Side-chain replacements in an antibody Fv against an HPr domain-containing protein

The target is an HPr domain-containing protein from Paenibacillus: MLKKEQIIHFNQGLHLRPSNMIAYEARKFESDIRLSCNGKVADCKSALSLLQLGAQNGSTIGITVKGEDEAEAMNAILRILT

The starting Fv, numbered sequentially along each chain, is: VH: QVQLTESGPGLVAPSQSLSITCTVSGFSQTTYTEHWVRQPPGKGLEWLVVILSNGSAAYNSALKSRLSISKDNSKSQVFLKMNSLQTDDTAMYYCARDYDDVYWGQGTTLTVSS VL: DIELTQSPATLSVTPGDSVSLSCRASQSILDFLHWYQQKSHESPRLLIKYGDLLESGIPSRFSGSGSGTDFTLSINSVETEDFGMYFCQQTAEVPLTFGGGTKLEIK

Structure prediction before any mutation:
């Protein structure tokens, strides 16, 4: 299990477009990927789940990844969030 | 078991407003999205709106000026309102909930007629 | 808005036949395409998520394929309970539009 935090820089926050791109990338991996923000936890493979975080530009996102491909999955998610 | 139940007025005159309630039971998750979808008799499905568990919403732009959605988490209810009804708003109205699986209600019929 | 075009509008088949239903998007939606079945007087039922992910409880004779703009729902050896309407839906952008549907009927 890998855990990291990342500040996001999406001008309008985690709205549908960035959430779709994150979820699409996340679904390439077998690992379980969770994002957290504002006291909520979302399935990173679901764009609608990600929208529920209410993450704004400059928010700190917690990332938890567990699985056989967790290192590759974490790197891919960090690239999208950076 | 999860159940979604739509309730509404059934019959409404043109130019009036619709208010439909979706009540969810048997569901322990507090993080969810809820959609409203309508289907005119003998026709296809038209997506109307989604509301997130945090209360934010996204609307079908063709209907945005006439739609509003809100929720009461303490009662597990979501409310759809539509203004300025016309006869072509006659349809079956469904709520559907999406989190881990997708659950649909049975629908409630709205007829807009003089 | 993203338009989804389903073809054919009607498919008349005998039980045991294998069929393919088409859904074409007006622009790339990656894999954000989902398939529903709707039988007469019933609510829609989700069959396939994300182009090819079979939902729990859906028979393995159903499968999905495609990405981008061209998507296919396949039914291997149609059963009598499979007759009804089939809709595709995209969730890439709002409004989350549905296709016009394909009617699968007995012939």
């Amino acid at each position: 299990m890998l855990k990291k935090e990342q500040i996001i820089h999406f001008n309008q926050g985690l709205h549908l477009r960035p959430s779709n791109m994150i979820a699409y990338e996340a679904r390439k991996f077998e690992s379980d990927i969770r994002l957290s923000c504002n006291g909520k936890v979302a399935d990173c493979k679901s764009a609608l789940s990600l929208l529920q975080l209410g993450a704004q530009n400059g928010s700190t996102i917690g990332i938890t990844v567990k699985g056989e491909d967790e290192a590759e999955a974490m790197n891919a998610i960090l690239r999208i969030l950076t | 078991q999860v159940q979604l139940t739509e309730s509404g007025p059934g019959l409404v005159a043109p130019s009036q407003s619709l208010s439909i309630t979706c009540t969810v039971s048997g569901f322990s998750q507090t993080t969810y999205t809820e959609h409203w979808v309508r289907q005119p008799p003998g026709k296809g499905l038209e997506w109307l709106v989604v509301i997130l568990s945090n209360g934010s919403a996204a609307y079908n732009s063709a209907l945005k000026s006439r739609l509003s959605i809100s929720k009461d988490n303490s009662k597990s209810q979501v409310f759809l309102k539509m203004n300025s009804l016309q006869t072509d708003d006659t349809a079956m109205y469904y709520c559907a909930r999406d989190y881990d699986d997708v659950y649909w209600g049975q629908g409630t019929t709205l007829t807009v007629s003089s | 808005d993203i338009e989804l075009t389903q073809s054919p509008a009607t498919l008349s088949v005998t039980p045991g036949d294998s069929v393919s239903l088409s859904c074409r998007a007006s622009q790339s939606i990656l894999d954000f395409l989902h398939w529903y079945q709707q039988k007469s007087h019933e609510s829609p039922r989700l069959l396939i998520k994300y182009g090819d992910l079979l939902e729990s409880g859906i028979p393995s004779r159903f499968s999905g394929s495609g990405s981008g703009t061209d998507f296919t729902l396949s039914i291997n050896s149609v059963e009598t309970e499979d007759f009804g309407m089939y809709f595709c839906q995209q969730t890439a952008e709002v409004p989350l539009t549905f296709g016009g549907g394909t009617k699968l009927e007995i012939k």

Every structure here, and every gain, loss or tie in binding, is computed rather than measured.

Round 1 changes L:phenylalanine 32 to serine in CDR-L1 (H: and L: mark the binder's heavy and light chains; target residues have no prefix). The ring rests against Asn20 and Tyr24 on a target helix. According to the prediction, the binder holds the target about as well as before. Serine hydrogen-bonds to Asn20, perhaps offsetting the lost packing. The starting design remains the parent, the best design so far.

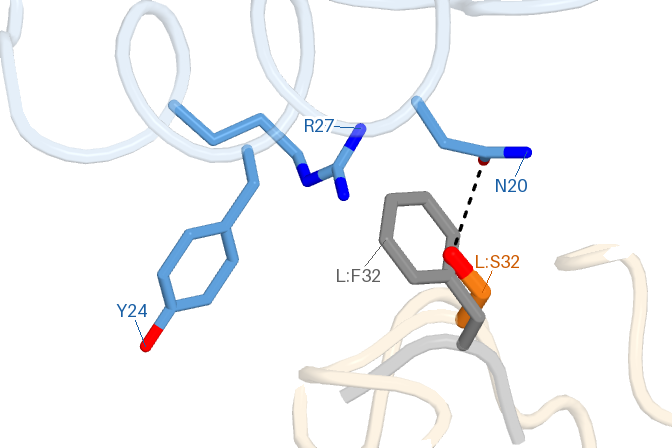
L:phenylalanine 32 to serine beside Asn20, Tyr24 and Arg27, with the old side chain gray, the new one orange and target residues blue. Each close-up shows one of several predicted models, with close polar atoms joined by dashes; some don't hold up in repeat predictions, and the text doesn't count them.

Round 2 changes L:valine 94 to phenylalanine in CDR-L3, where valine only grazes Leu16. The variant is predicted to engage the target far more strongly and becomes the parent. The ring lies against both Leu16 and Leu51, probably covering hydrophobic surface that valine cannot reach. Elsewhere, H:Asn54 gains a hydrogen bond to the Gln52 backbone, while H:Thr33 loses contact with Gln52.

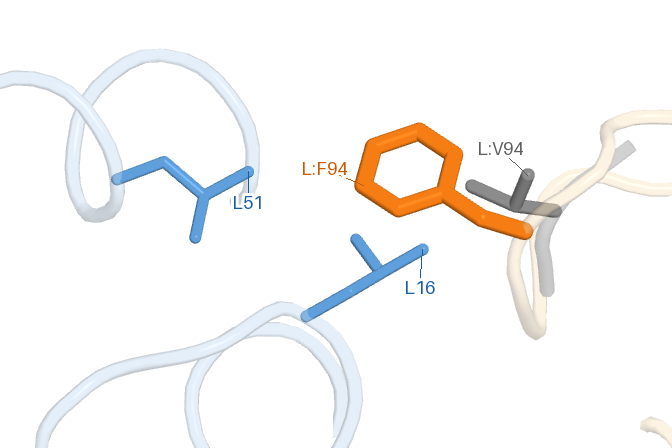
L:valine 94 to phenylalanine, with Leu16 and Leu51.

Round 3 changes L:aspartate 31 to phenylalanine. This CDR-L1 aspartate touches Tyr24 and forms a salt bridge with Arg27. The replacement seems to hurt predicted binding and is dropped. The ring meets Met21 and Tyr24, but the binder shifts, trading several contacts. The added packing apparently cannot repay the lost charge pair.

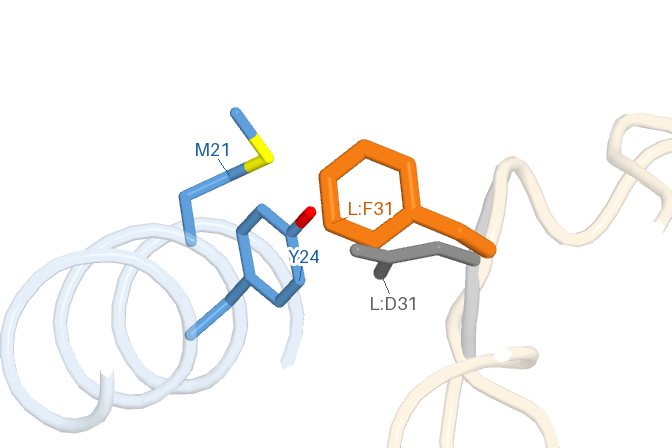
L:aspartate 31 to phenylalanine near Met21 and Tyr24, with the old binder overlaid on the new pose.

Round 4 changes H:threonine 33 to valine in CDR-H1, where threonine just brushes Leu48. The predicted hold is no better or worse, so the parent stays. Valine packs against Leu48 and the H:Tyr32 backbone bonds to Gln52, but swapping a hydroxyl for a methyl seems to add little by itself.

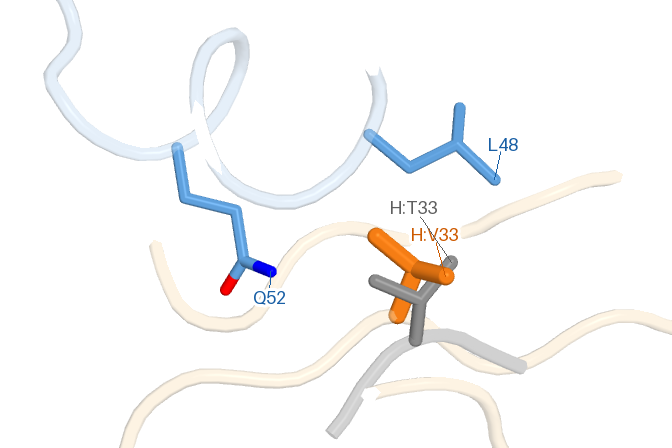
H:threonine 33 to valine, with Leu48 and Gln52.

Round 5 combines L:aspartate 31 to phenylalanine, L:phenylalanine 32 to tyrosine and L:tyrosine 50 to histidine. Together the old residues cover Asn20, Tyr24 and Arg27. The variant is expected to bind far less strongly and is discarded. It cannot be placed reliably on the target, so contacts offer no explanation, though it again lacks the aspartate that pairs with Arg27.

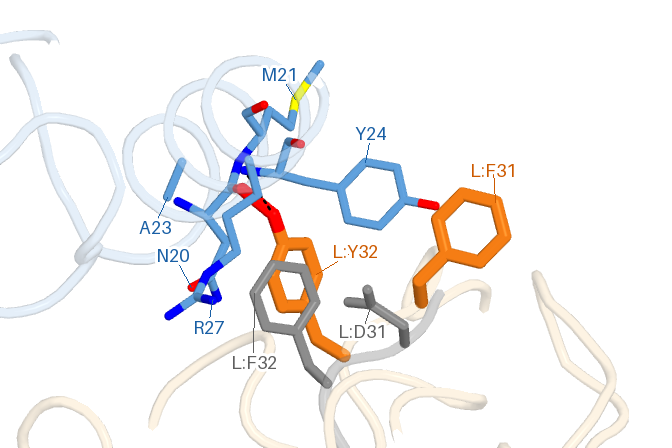
L:phenylalanine 32 to tyrosine and L:aspartate 31 to phenylalanine, near Asn20, Tyr24 and Arg27.

Round 6 changes L:glutamate 93 to aspartate in CDR-L3, where glutamate skims Leu16 and Asn20. This seems not to matter for predicted binding and is not kept. The shorter acid forms a salt bridge with Arg17, whose benefit may be cancelled by the cost of pulling both charges from water.

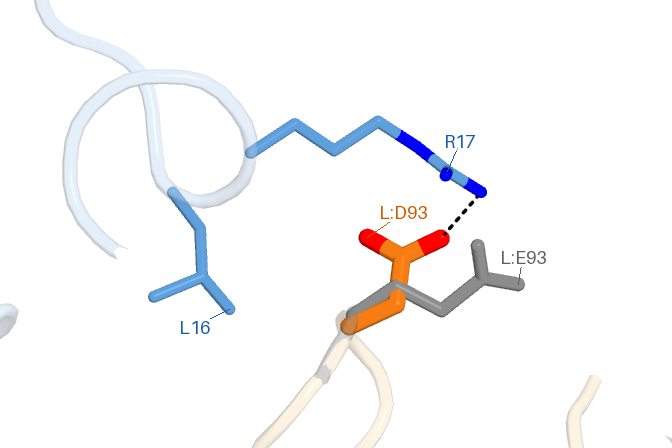
L:glutamate 93 to aspartate, with Leu16 and Arg17.

Round 7 changes L:phenylalanine 32 to valine, removing the ring beside Asn20 and Tyr24. The prediction shows about the same grip, leaving the parent unchanged. Valine keeps only the Asn20 contact. With serine also tolerated, the ring appears dispensable.

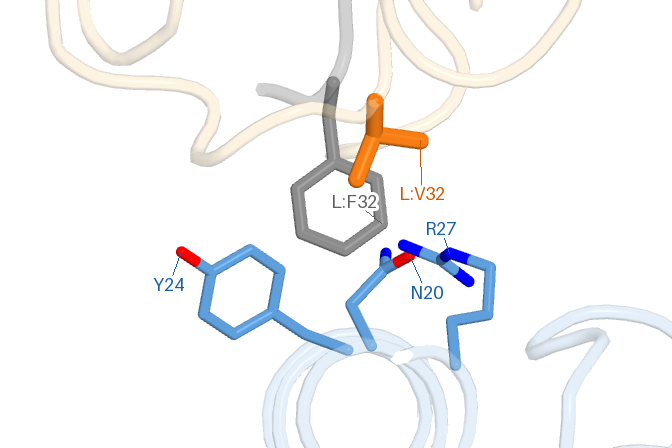
L:phenylalanine 32 to valine, with Asn20, Tyr24 and Arg27.

Round 8 combines H:serine 53 to asparagine, L:phenylalanine 32 to valine and L:alanine 92 to phenylalanine. The serine hydrogen-bonds to Gln52, the old ring touches Asn20 and Tyr24, and the alanine backbone bonds to Asn20. In the model this variant engages the target more strongly, and it becomes the parent. H:Asn53 both bonds to and packs against Gln52, while L:Val32 touches Asn20. L:Phe92 keeps the backbone bond and adds packing against Arg17 and Asn20. Since the valine alone is neutral, the other replacements probably contribute, but their shares are unknown.

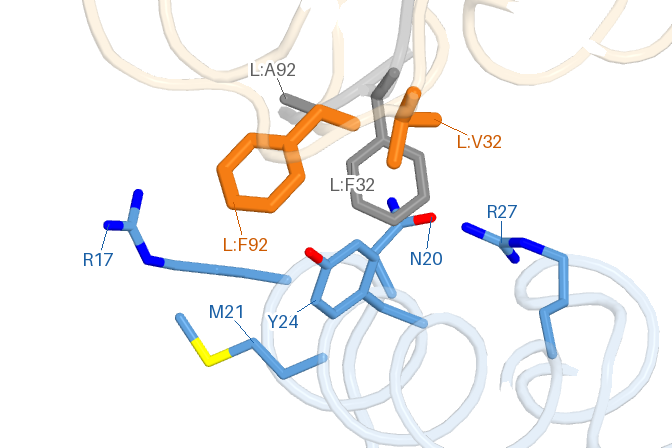
L:alanine 92 to phenylalanine and L:phenylalanine 32 to valine, near Arg17, Asn20 and Tyr24.

Round 9 combines H:threonine 33 to glutamine, L:leucine 30 to phenylalanine and L:tyrosine 50 to tryptophan. Threonine grazes Leu48, leucine spans Met21 and Tyr24, and the CDR-L2 tyrosine lies against Arg27. The predicted hold worsens, so the parent stays. Glutamine reaches Leu48 and tryptophan retains Arg27, but L:Phe30 touches only Met21. Losing Tyr24 may matter, although any of these larger residues could fit less well.

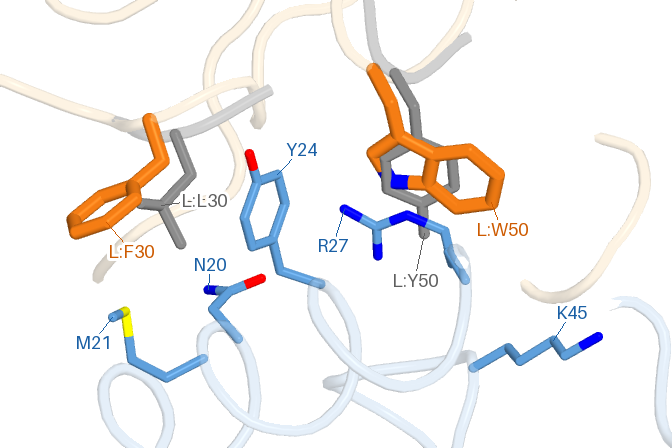
L:leucine 30 to phenylalanine and L:tyrosine 50 to tryptophan, near Met21, Tyr24 and Arg27.

Round 10 combines H:threonine 31 to serine, H:asparagine 54 to serine and L:leucine 30 to isoleucine. Threonine has no lasting contact, asparagine touches Lys40 and Gln52 and bonds to the latter's backbone, and leucine spans Met21 and Tyr24. Modelled engagement is weaker than the parent's, and the set is dropped. H:Ser31 merely brushes Val41 and Gln52, H:Ser54 loses its footing, and L:Ile30 keeps only Tyr24. Either of the last two losses could account for the decline.

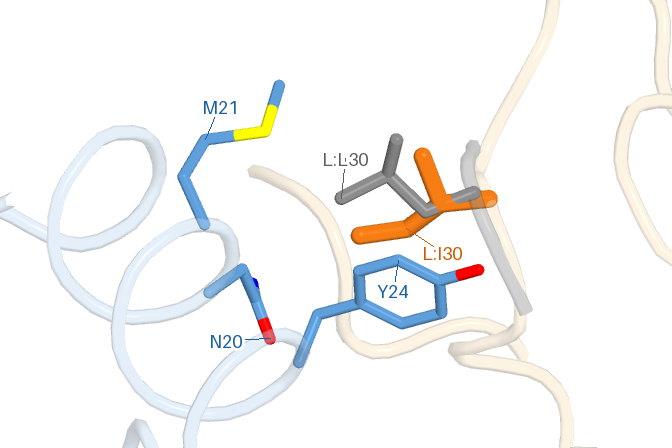
L:leucine 30 to isoleucine, with Asn20, Met21 and Tyr24.

Round 11 combines H:leucine 52 to asparagine, H:aspartate 98 to glycine and L:valine 32 to proline. Leucine sits against Leu51, aspartate skims Leu48, and valine touches Asn20. The set seems to hurt predicted binding greatly and is rejected. H:Asn52 hardly reaches Leu51, glycine makes no stable contact, and H:Asn54 releases Gln52, though proline still meets Asn20. A polar amide probably suits Leu51 poorly, and glycine and proline may also disturb their loops.

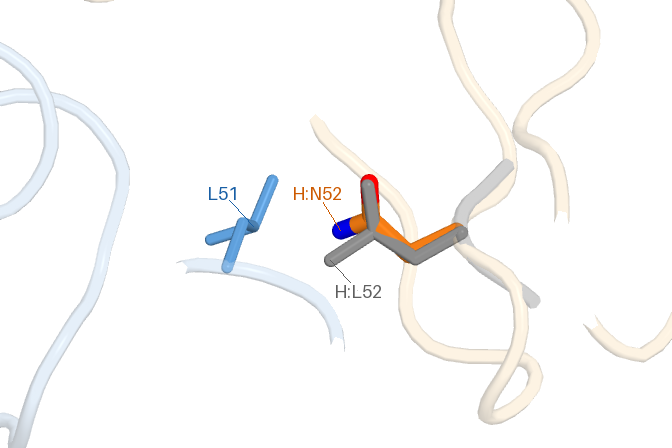
H:leucine 52 to asparagine near Leu51, with the old binder overlaid on the new pose.

Round 12 changes H:tyrosine 99 to alanine in CDR-H3, where the ring has no consistent partner. The binder is predicted to hold about equally well, and the parent stands. Alanine grazes Leu48, and contacts elsewhere are both gained and lost, suggesting that this ring contributes little.

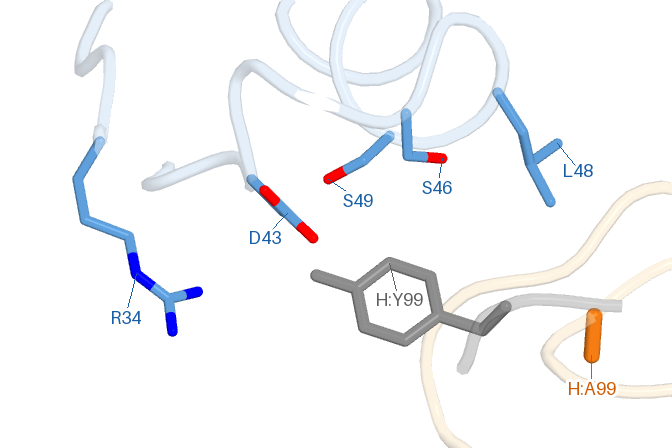
H:tyrosine 99 to alanine, near Ser46, Leu48 and Ser49.

Round 13 combines H:threonine 31 to isoleucine, H:threonine 33 to valine and H:alanine 58 to tyrosine. Of the old residues, only H:Thr33 reliably reaches the target, brushing Leu48. The variant is predicted to engage far more strongly and becomes the parent. The H:Ile31 backbone bonds to Gln52, H:Val33 packs against Leu48 and Gln52, and H:Tyr58 in CDR-H2 meets Leu51. H:Asn54 lets go of Gln52. Fuller burial of the two target leucines plausibly explains the gain. Valine alone is neutral in an earlier parent, and no single replacement can take the credit.

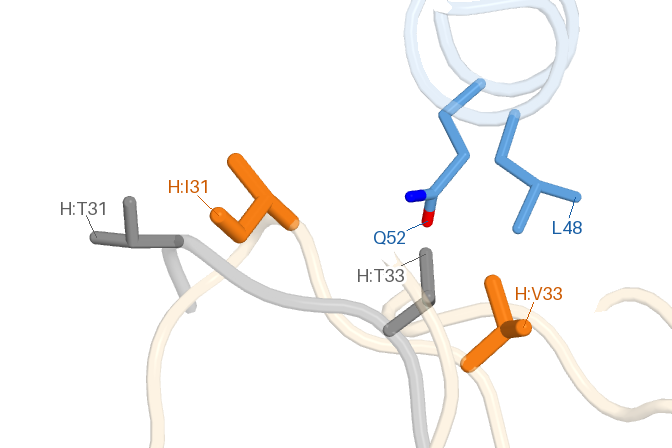
H:threonine 33 to valine and H:threonine 31 to isoleucine, with Leu48 and Gln52.

Round 14 combines H:isoleucine 31 to leucine, H:tyrosine 32 to phenylalanine and H:tyrosine 99 to aspartate. The isoleucine backbone bonds to Gln52, H:Tyr32 skims that residue, and H:Tyr99 now rests on Ser49. The set appears to weaken computed binding and is dropped. Phenylalanine still skims Gln52, but leucine loses the backbone bond and aspartate finds no partner. Neighbouring H:Asp98 also leaves Leu48, so adjacent negative charges may be unsettling the loop.

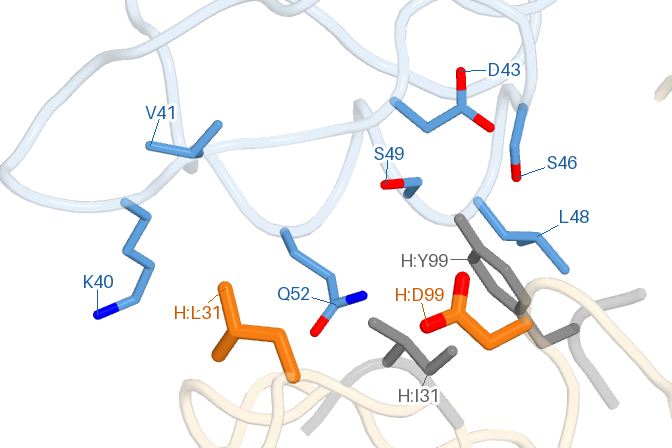
H:tyrosine 99 to aspartate and H:isoleucine 31 to leucine, near Asp43, Leu48, Ser49 and Gln52.

Round 15 changes H:tyrosine 99 to leucine, replacing the ring against Ser49. The predicted hold is essentially unchanged, so the parent stays. Leucine touches Leu48 and Ser49 and its backbone bonds to Ser46, but H:Val33 loses Leu48, so the changes may cancel.

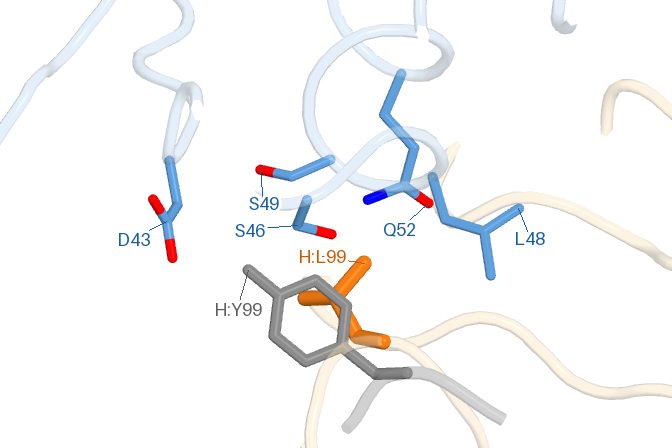
H:tyrosine 99 to leucine, near Ser46, Leu48 and Ser49.

The best design carries the replacements from rounds 2, 8 and 13 and has a confidently modelled interface, with predicted binding far better than at the start: VH: QVQLTESGPGLVAPSQSLSITCTVSGFSQTIYVEHWVRQPPGKGLEWLVVILNNGSAYYNSALKSRLSISKDNSKSQVFLKMNSLQTDDTAMYYCARDYDDVYWGQGTTLTVSS VL: DIELTQSPATLSVTPGDSVSLSCRASQSILDVLHWYQQKSHESPRLLIKYGDLLESGIPSRFSGSGSGTDFTLSINSVETEDFGMYFCQQTFEFPLTFGGGTKLEIK

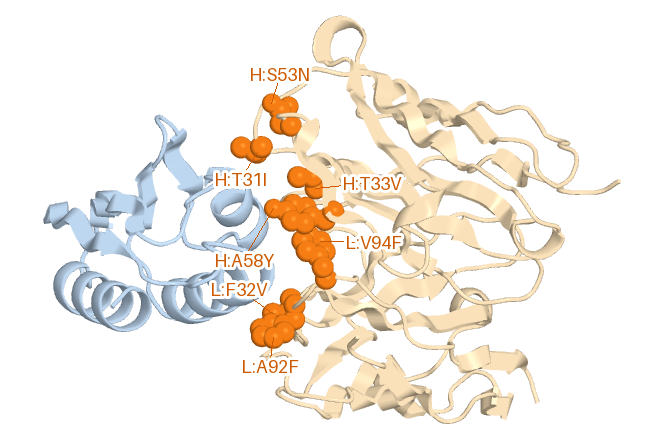
The final complex, with the target pale blue, the binder pale orange and replaced side chains as orange spheres.

The predictions favor hydrophobic cover for the target's Leu16, Leu48 and Leu51. The clearest case is the aromatic L:Phe94. Aliphatic H:Val33 and H:Leu52 and aromatic H:Tyr58 extend that cover, though their support comes from combined replacements. Nearby, Gln52 takes backbone hydrogen bonds from H:Ile31 and H:Asn53.

Along the helix from Arg17 to Arg27, the favored design has the L:Phe92 ring over Arg17, Asn20 and Met21, backbone bonds from CDR-L3 to Asn20, L:Leu30 bridging Met21 and Tyr24, and acidic L:Asp31 facing Arg27. Positions L:32 and H:99 tolerate several smaller residues. The predictions argue against trading L:Asp31 for a ring and, less certainly, against reshaping L:Leu30, making H:Leu52 polar, or placing proline at L:32, glycine at H:98 or an acid at H:99.